The target is a GrlR family regulatory protein from Pantoea, or possibly one domain of it: MKDGLYVANFQSNNKGLGSGTVLVRNDAINGGDYAYYYQGRVLGAELRLRVKQYNRNALSIFGPLNDFHLILSINEHESNGYFLEGYVEEHPSFHLQVIAKKVSEIIV

The starting design is a 125-residue nanobody: QVQLVESGGGVVQPGRSLRLSCAASGSTSDIVRMGWYRQAPGKQRELVASILVKKGKTNYADSVKGRFTISRDNSKNTMYLQMNSLKPEDTAVYYCYALHVEEVGEFRYYFSDYWGQGTQVTVSS

In silico complex, binder last:
Amino acid sequence: MKDGLYVANFQSNNKGLGSGTVLVRNDAINGGDYAYYYQGRVLGAELRLRVKQYNRNALSIFGPLNDFHLILSINEHESNGYFLEGYVEEHPSFHLQVIAKKVSEIIV
Amino acid sequence: QVQLVESGGGVVQPGRSLRLSCAASGSTSDIVRMGWYRQAPGKQRELVASILVKKGKTNYADSVKGRFTISRDNSKNTMYLQMNSLKPEDTAVYYCYALHVEEVGEFRYYFSDYWGQGTQVTVSS
């Protein structure tokens, strides 16, 4: 994935919706939303992302899950974004689709 | 607003082939993925094959790998499923599917699922 600051929109196979912000730098990914923070790396054509709840009062697309991993395939989408899809590693029947759009370069 | 129209279902003997077609119309530029699902009586609908519209990357259920091929005609917004070496367990209603992703505001996306009416495939002697 190209370095940058992204807004991500995501939907699960049970039709839950969410949005978050992520930073991509040197194949490292860090980000979060109202309920969760994310940390992971690009590994070839895939992304493995730890997702951990920090806000127990927020509604969650992931239901009762509070510390888990996403395995997502990475596909280019338009000139400035990605379509990602995959599953929760600990619960593989839980599928997720993501559109990530670059909003800015990162500041170092 | 996507309309999906399937064709090509029918009754065939084991070991024979069928080709399903799905013509997409409407807001087709926002389709990011298409696929075929099937549902046998009393069972849940299952993914058979999918294709990413722009890159052409394909994915298959294990039960159909090596026998079925998904493809798309770049010029016609039409998806195909070539089904070879058909078995009785392939008997199902086959549904065309499209995932539509529309930007509805600055960095806001709306995900929509579109389904065809289904076409019956029956494999029996």

Residues are numbered sequentially along each chain, not by an antibody scheme. All structures and binding effects described here are computed rather than measured.

The nanobody sits mainly on the target's strands. In CDR3, F107 and Y109 form backbone hydrogen bonds to target N9, while their rings join L99, V101 and F111 in covering a surface that includes target V7, Q97 and I99. V32 of CDR1 and L52 of CDR2 meet target F83. Binder R33, E103 and D113 form salt bridges with target E85, K101 and K15, respectively. Each round mutates the template, the best design so far.

## Round 1: E103D/Y109H

In CDR3, E103 pairs with target K101, and Y109 lies against target N9 and I99. Against the template, E103D/Y109H is predicted to lose on affinity. No reliable pose emerges; a shorter acid and a smaller ring may both reach their partners less well.

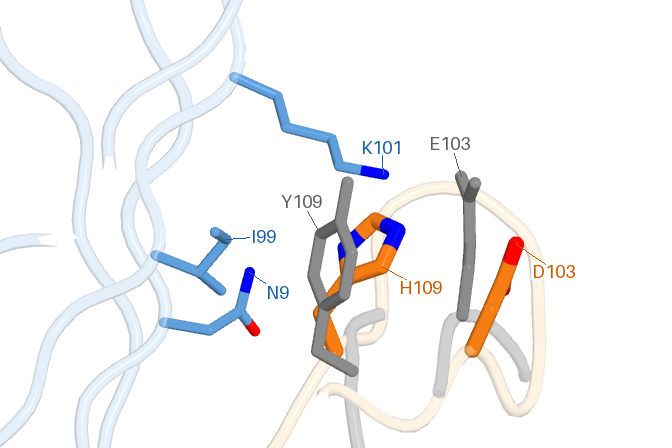
Y109H and E103D near target N9, I99 and K101, with old side chains gray, new ones orange and target residues blue. Only one of the repeated predictions is pictured each time, with dashes for its possible hydrogen bonds; a bond that most other predictions lack is treated as absent in the text.

## Round 2: F107I/F111I

F107 covers target V7, K101 and V103, while F111 spans target N9 to Q11, Q97 and I99. The computed verdict on F107I/F111I is strongly detrimental. Its placement is uncertain, but branched isoleucines plausibly make poor substitutes for flat rings here.

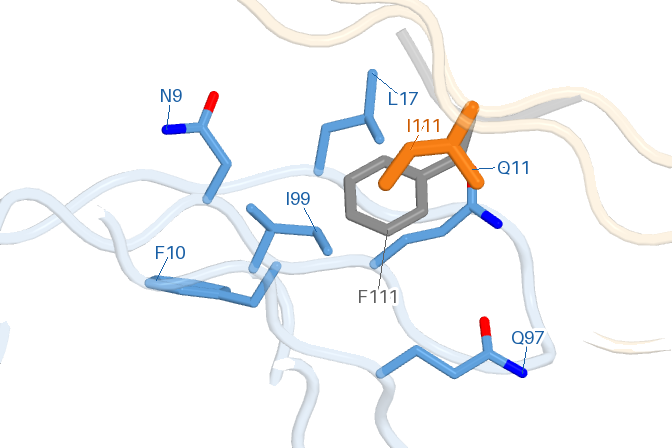
F111I, overlaid on the template's pose, near target N9, Q11 and I99.

## Round 3: L99Y/R108G

Binder L99 rests on target F83 and Q97, whereas R108 only grazes N9. Predicted affinity for L99Y/R108G is severely compromised, and the complex is poorly defined. A buried hydroxyl or a glycine-loosened CDR3 could be responsible.

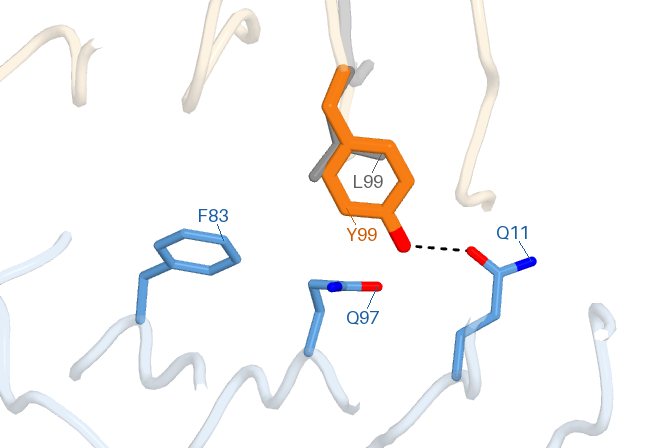
L99Y near target Q11, F83 and Q97.

## Round 4: R33K/L99I/Y109L/F111H

These mutations alter the R33 salt bridge to target E85 and the CDR3 packing around target F83, N9 and I99. The variant is predicted to lose heavily to the template. Without a dependable structure, no single mutation can be blamed.

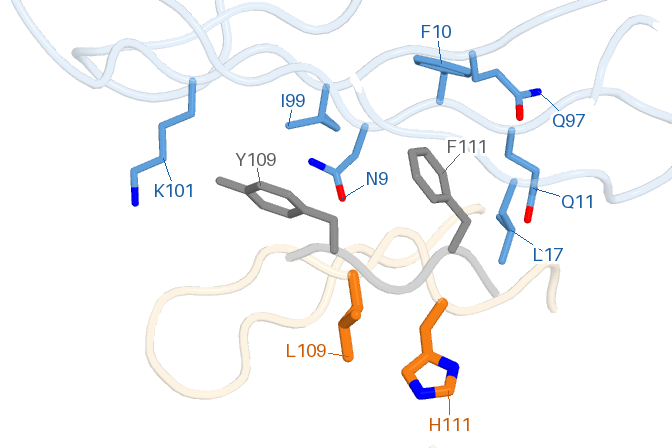
F111H and Y109L, overlaid on the template's pose, near target N9, Q11 and I99.

## Round 5: K57L/Y109D

K57 in CDR2 brushes target S73 and N75, and Y109 covers target N9 and I99. K57L/Y109D is computed to be detrimental. Its binding mode is unresolved, though a charged aspartate would probably be a poor neighbor for I99.

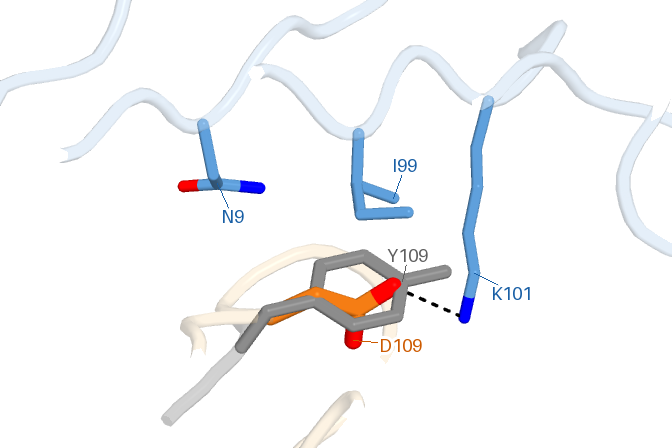
Y109D near target N9, I99 and K101.

## Round 6: F107I/F111S

The rings over target V7 and Q11 are replaced again, this time with serine at 111. Expected affinity is greatly compromised. No convincing pose is found, and the loss of so much nonpolar surface is a likely cause.

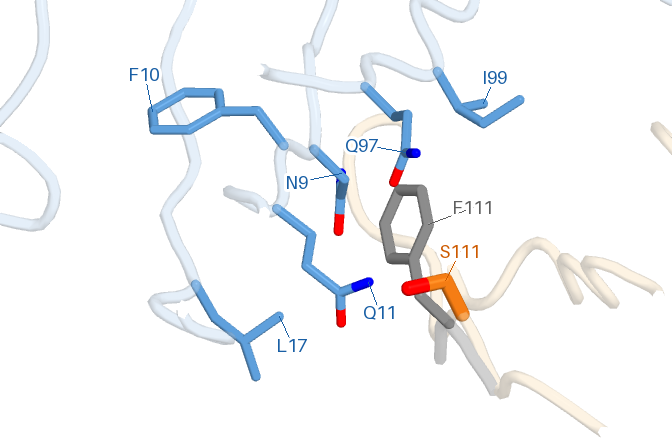
F111S, overlaid on the template's pose, near target N9, Q11 and I99.

## Round 7: V32A/L99G/Y109A/D113F

Binder V32 and L99 touch target F83, Y109 touches target I99, and D113 pairs with target K15. This variant is predicted to fall far behind the template. It cannot be placed reliably, perhaps because it strips away packing and a salt bridge together.

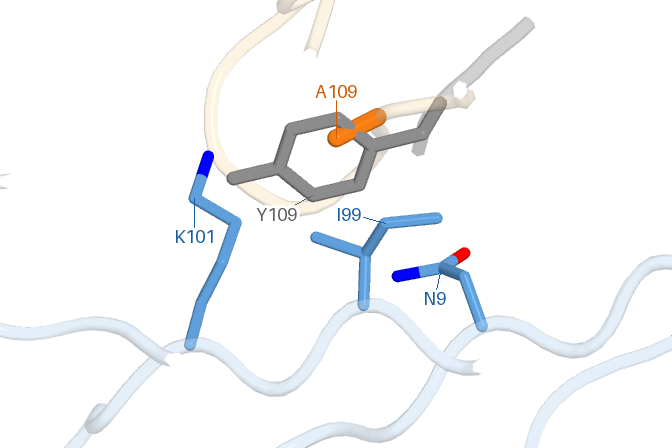
Y109A near target N9, I99 and K101.

## Round 8: L52I/L99I/F107K/D113E

Both leucines contact target F83, F107 lies on target V7 and V103, and D113 reaches K15. The modelled effect is strongly detrimental, with no settled orientation. Lysine at 107 is one suspect, since it would bring positive charge beside the valines and target K101.

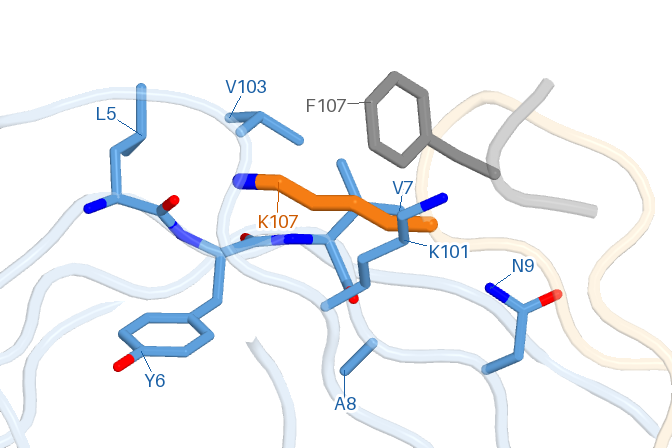
F107K, overlaid on the template's pose, near target V7, K101 and V103.

## Round 9: L52N/K54E/V101F/F111M

In CDR2, L52 meets target N75 and F83, and K54 skims E78; in CDR3, V101 and F111 share target I99. Predicted affinity drops sharply. The geometry is uncertain, but E54 might repel target E78, and F101 might crowd I99.

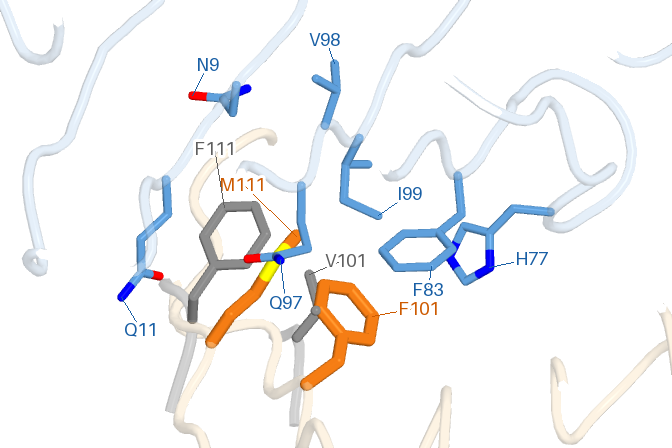
F111M and V101F near target Q11, F83 and I99.

## Round 10: F111I/D113A

F111 packs around target Q11, and nearby D113 pairs with target K15. F111I/D113A is predicted to lose to the template by a wide margin. No trustworthy pose results, possibly because this end of CDR3 gives up both its ring and its charge.

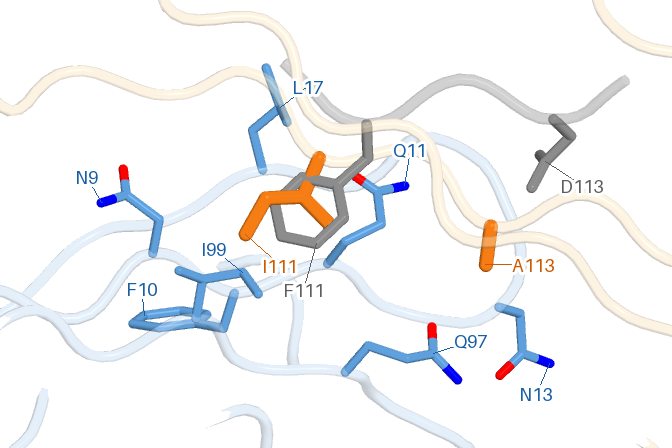
F111I and D113A near target N9, Q11 and L17.

## Round 11: R33D/L99S/R108H/Y109S

R33 pairs with target E85, L99 packs against target F83, and R108 and Y109 lie by target N9. The computed verdict is highly detrimental. The complex is unresolved; D33 would face a like charge, and the serines offer little packing.

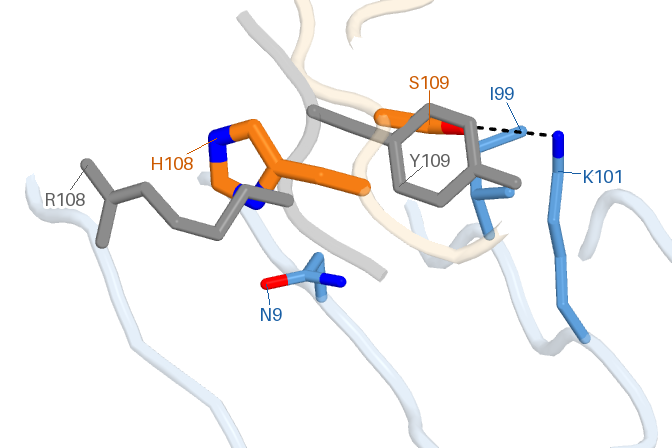
Y109S and R108H near target N9, I99 and K101.

## Round 12: R33N/R108I

One arginine forms the salt bridge to target E85, and the other scarcely reaches N9. Predicted affinity for R33N/R108I is essentially unaltered, and the template stays. N33 hydrogen-bonds to E85, I108 remains peripheral, and Y109 loses its backbone bond to N9. Neither arginine appears essential.

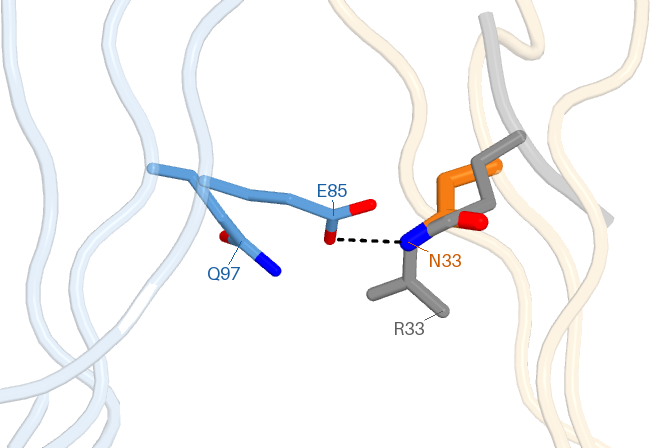
R33N near target E85 and Q97.

## Round 13: R33S/F111Y

R33 pairs with target E85, and F111 lies between target Q11 and I99. R33S/F111Y is predicted to lose badly on affinity and has no well-defined pose. Since round 12 tolerates losing R33, the added hydroxyl at 111 is suspect, although it is not tested alone.

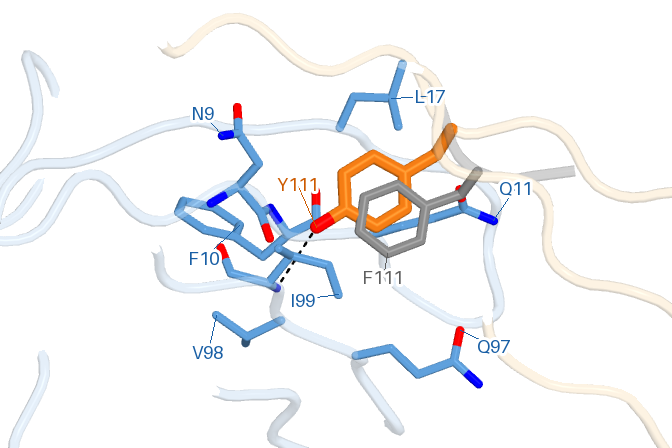
F111Y near target N9, Q11, Q97 and I99.

## Round 14: L52K/L99S/F111T/D113Y

The leucines contact target F83, F111 covers target Q11, and D113 pairs with K15. The variant is computed to be very detrimental. Its position is indeterminate, plausibly because polar side chains replace much of the hydrophobic interface.

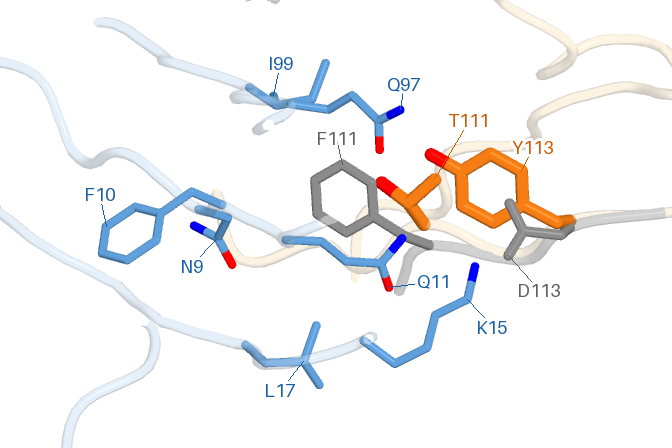
F111T and D113Y, overlaid on the template's pose, near target Q11, K15 and I99.

## Round 15: R33V/K54Y

R33 in CDR1 pairs with target E85, while K54 in CDR2 makes only glancing contact with E78. Predicted affinity is greatly improved, and R33V/K54Y becomes the template.

V33 packs against target F83. Y54 lies along target E76, H77 and E78 and hydrogen-bonds to the E78 backbone. Nearby, binder V32 reaches H77, K55 forms a salt bridge with E76, and K57 hydrogen-bonds to N75, although E103 loses its bridge to target K101. Closer seating of CDR1 and CDR2 probably explains the gain, but the mutations' shares cannot be separated.

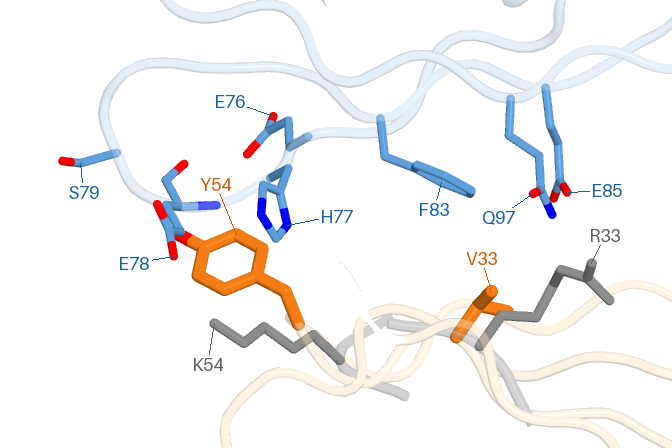
K54Y and R33V near target E76, H77, E78, F83 and E85.

## Round 16: V33K/F107Y

V33 now touches target F83, and F107 covers target V7, K101 and V103. Against the template, V33K/F107Y is predicted to win on affinity, and both mutations are kept.

K33 restores a salt bridge to target E85, and Y107 retains the ring's packing and the backbone bond to N9. Hydrogen bonds from binder Y97 to target Q97 and from binder D113 to target Q11 disappear. The renewed charge pair may outweigh them; the contacts show no specific role for the new hydroxyl.

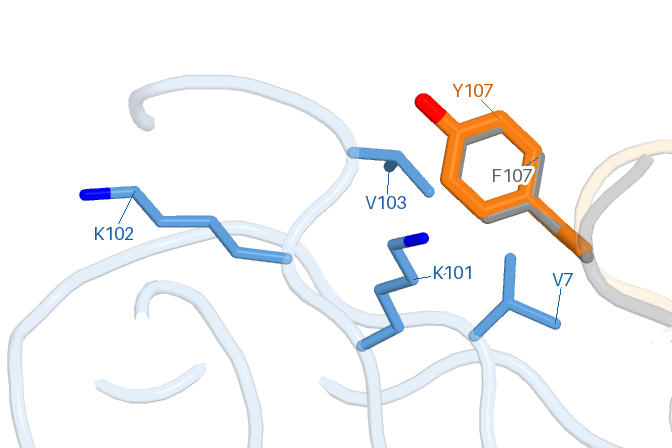
F107Y near target V7, K101 and V103.

## Round 17: L99F/V101A/F111L/S112T

In CDR3, L99 touches target F83 and Q97, V101 touches I99, F111 spans N9 to Q11, Q97 and I99, and S112 has no lasting contact. The computed verdict is beneficial, and the whole set is carried forward.

F99 extends to target I99, which A101 still touches. L111 keeps target N9, F10 and Q11 but releases Q97 and I99, while T112 brushes Q11. Binder V32 gains I99, and K33 adds packing on F83 and a hydrogen bond to Q97. Bulk seems to be redistributed, with smaller neighbors making room for a ring at 99. Such compensation could explain why this replacement of F111 fares differently from earlier ones.

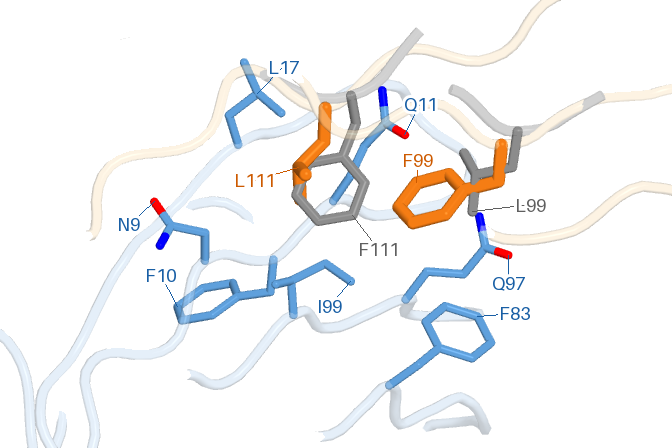
F111L and L99F near target N9, Q11, F83, Q97 and I99.

## Round 18: L52I/L111D

L52 contacts target N75 and F83, and L111 covers target N9 to Q11. Predicted affinity for L52I/L111D is severely compromised. I52 keeps the same partners and binder K55 gains packing on E76, but D111 holds only Q11, and Y109 loses its backbone bond to N9. An acid in a nonpolar packing position is the likelier cause.

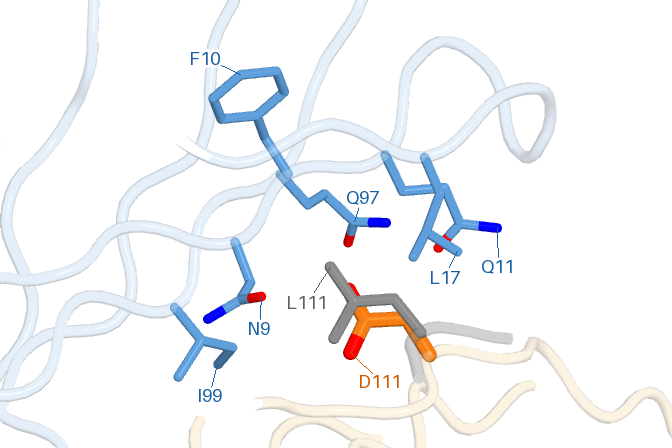
L111D near target N9, F10 and Q11.

## Round 19: A101K/Y107T

A101 touches target I99, and Y107 rests on target V7 and V103. A101K/Y107T is predicted to lose heavily to the template. Yet binder K101 keeps I99, adds H77 and pairs with E78; T107 retains its partners; and binder E106 gains a backbone bond to target K101. These contacts do not explain the loss, though burying a lysine or removing the ring may be costly.

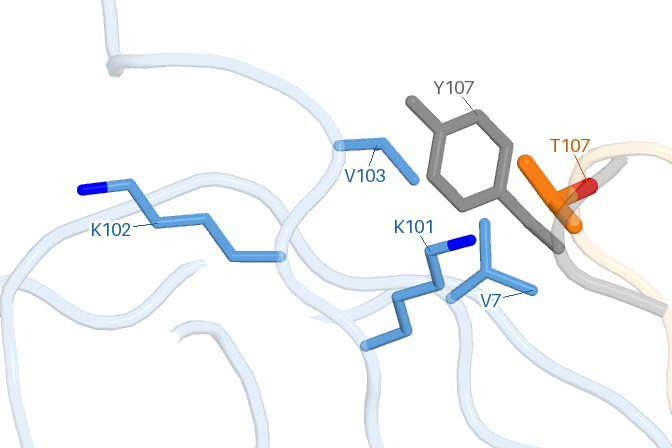
Y107T near target V7, K101 and V103.

## What the predictions favor

The best design is that of round 17, R33K/K54Y/L99F/V101A/F107Y/F111L/S112T, with a confidently modelled interface and predicted affinity far above the starting design's: QVQLVESGGGVVQPGRSLRLSCAASGSTSDIVKMGWYRQAPGKQRELVASILVYKGKTNYADSVKGRFTISRDNSKNTMYLQMNSLKPEDTAVYYCYAFHAEEVGEYRYYLTDYWGQGTQVTVSS

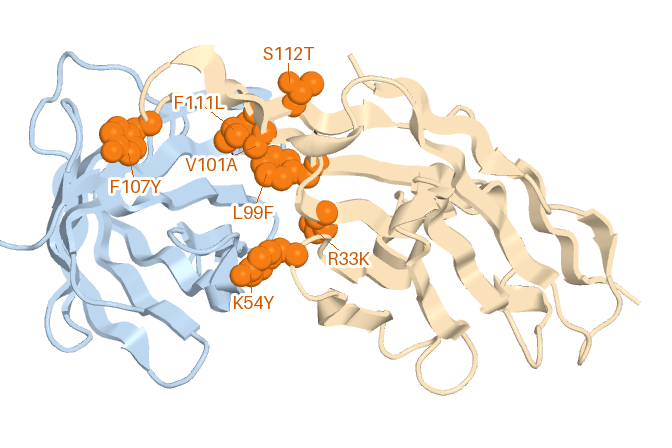
The final complex, with the target pale blue, the binder pale orange and side chains that differ from the start as orange spheres.

The predictions favor hydrophobic cover of target F83 and I99, supplied by binder V32, L52, F99 and a small residue at 101. Along target V7 to Q11, they favor aromatic rings at 107 and 109, with backbone bonds to N9, and a nonpolar residue at 111, where leucine serves alongside F99. In CDR2, they favor a tyrosine at 54 against target E76 to E78, supported by K55 and K57. Lysine at 33 complements target E85, although neutral residues can be tolerated, and aspartate at 113 complements target K15.

Because every mutation is tested in combination, these preferences remain inferences. The predictions argue against small polar or charged residues at 99, 107, 109 and 111, against lysine or a ring at 101, and against trading close packing for an extra salt bridge.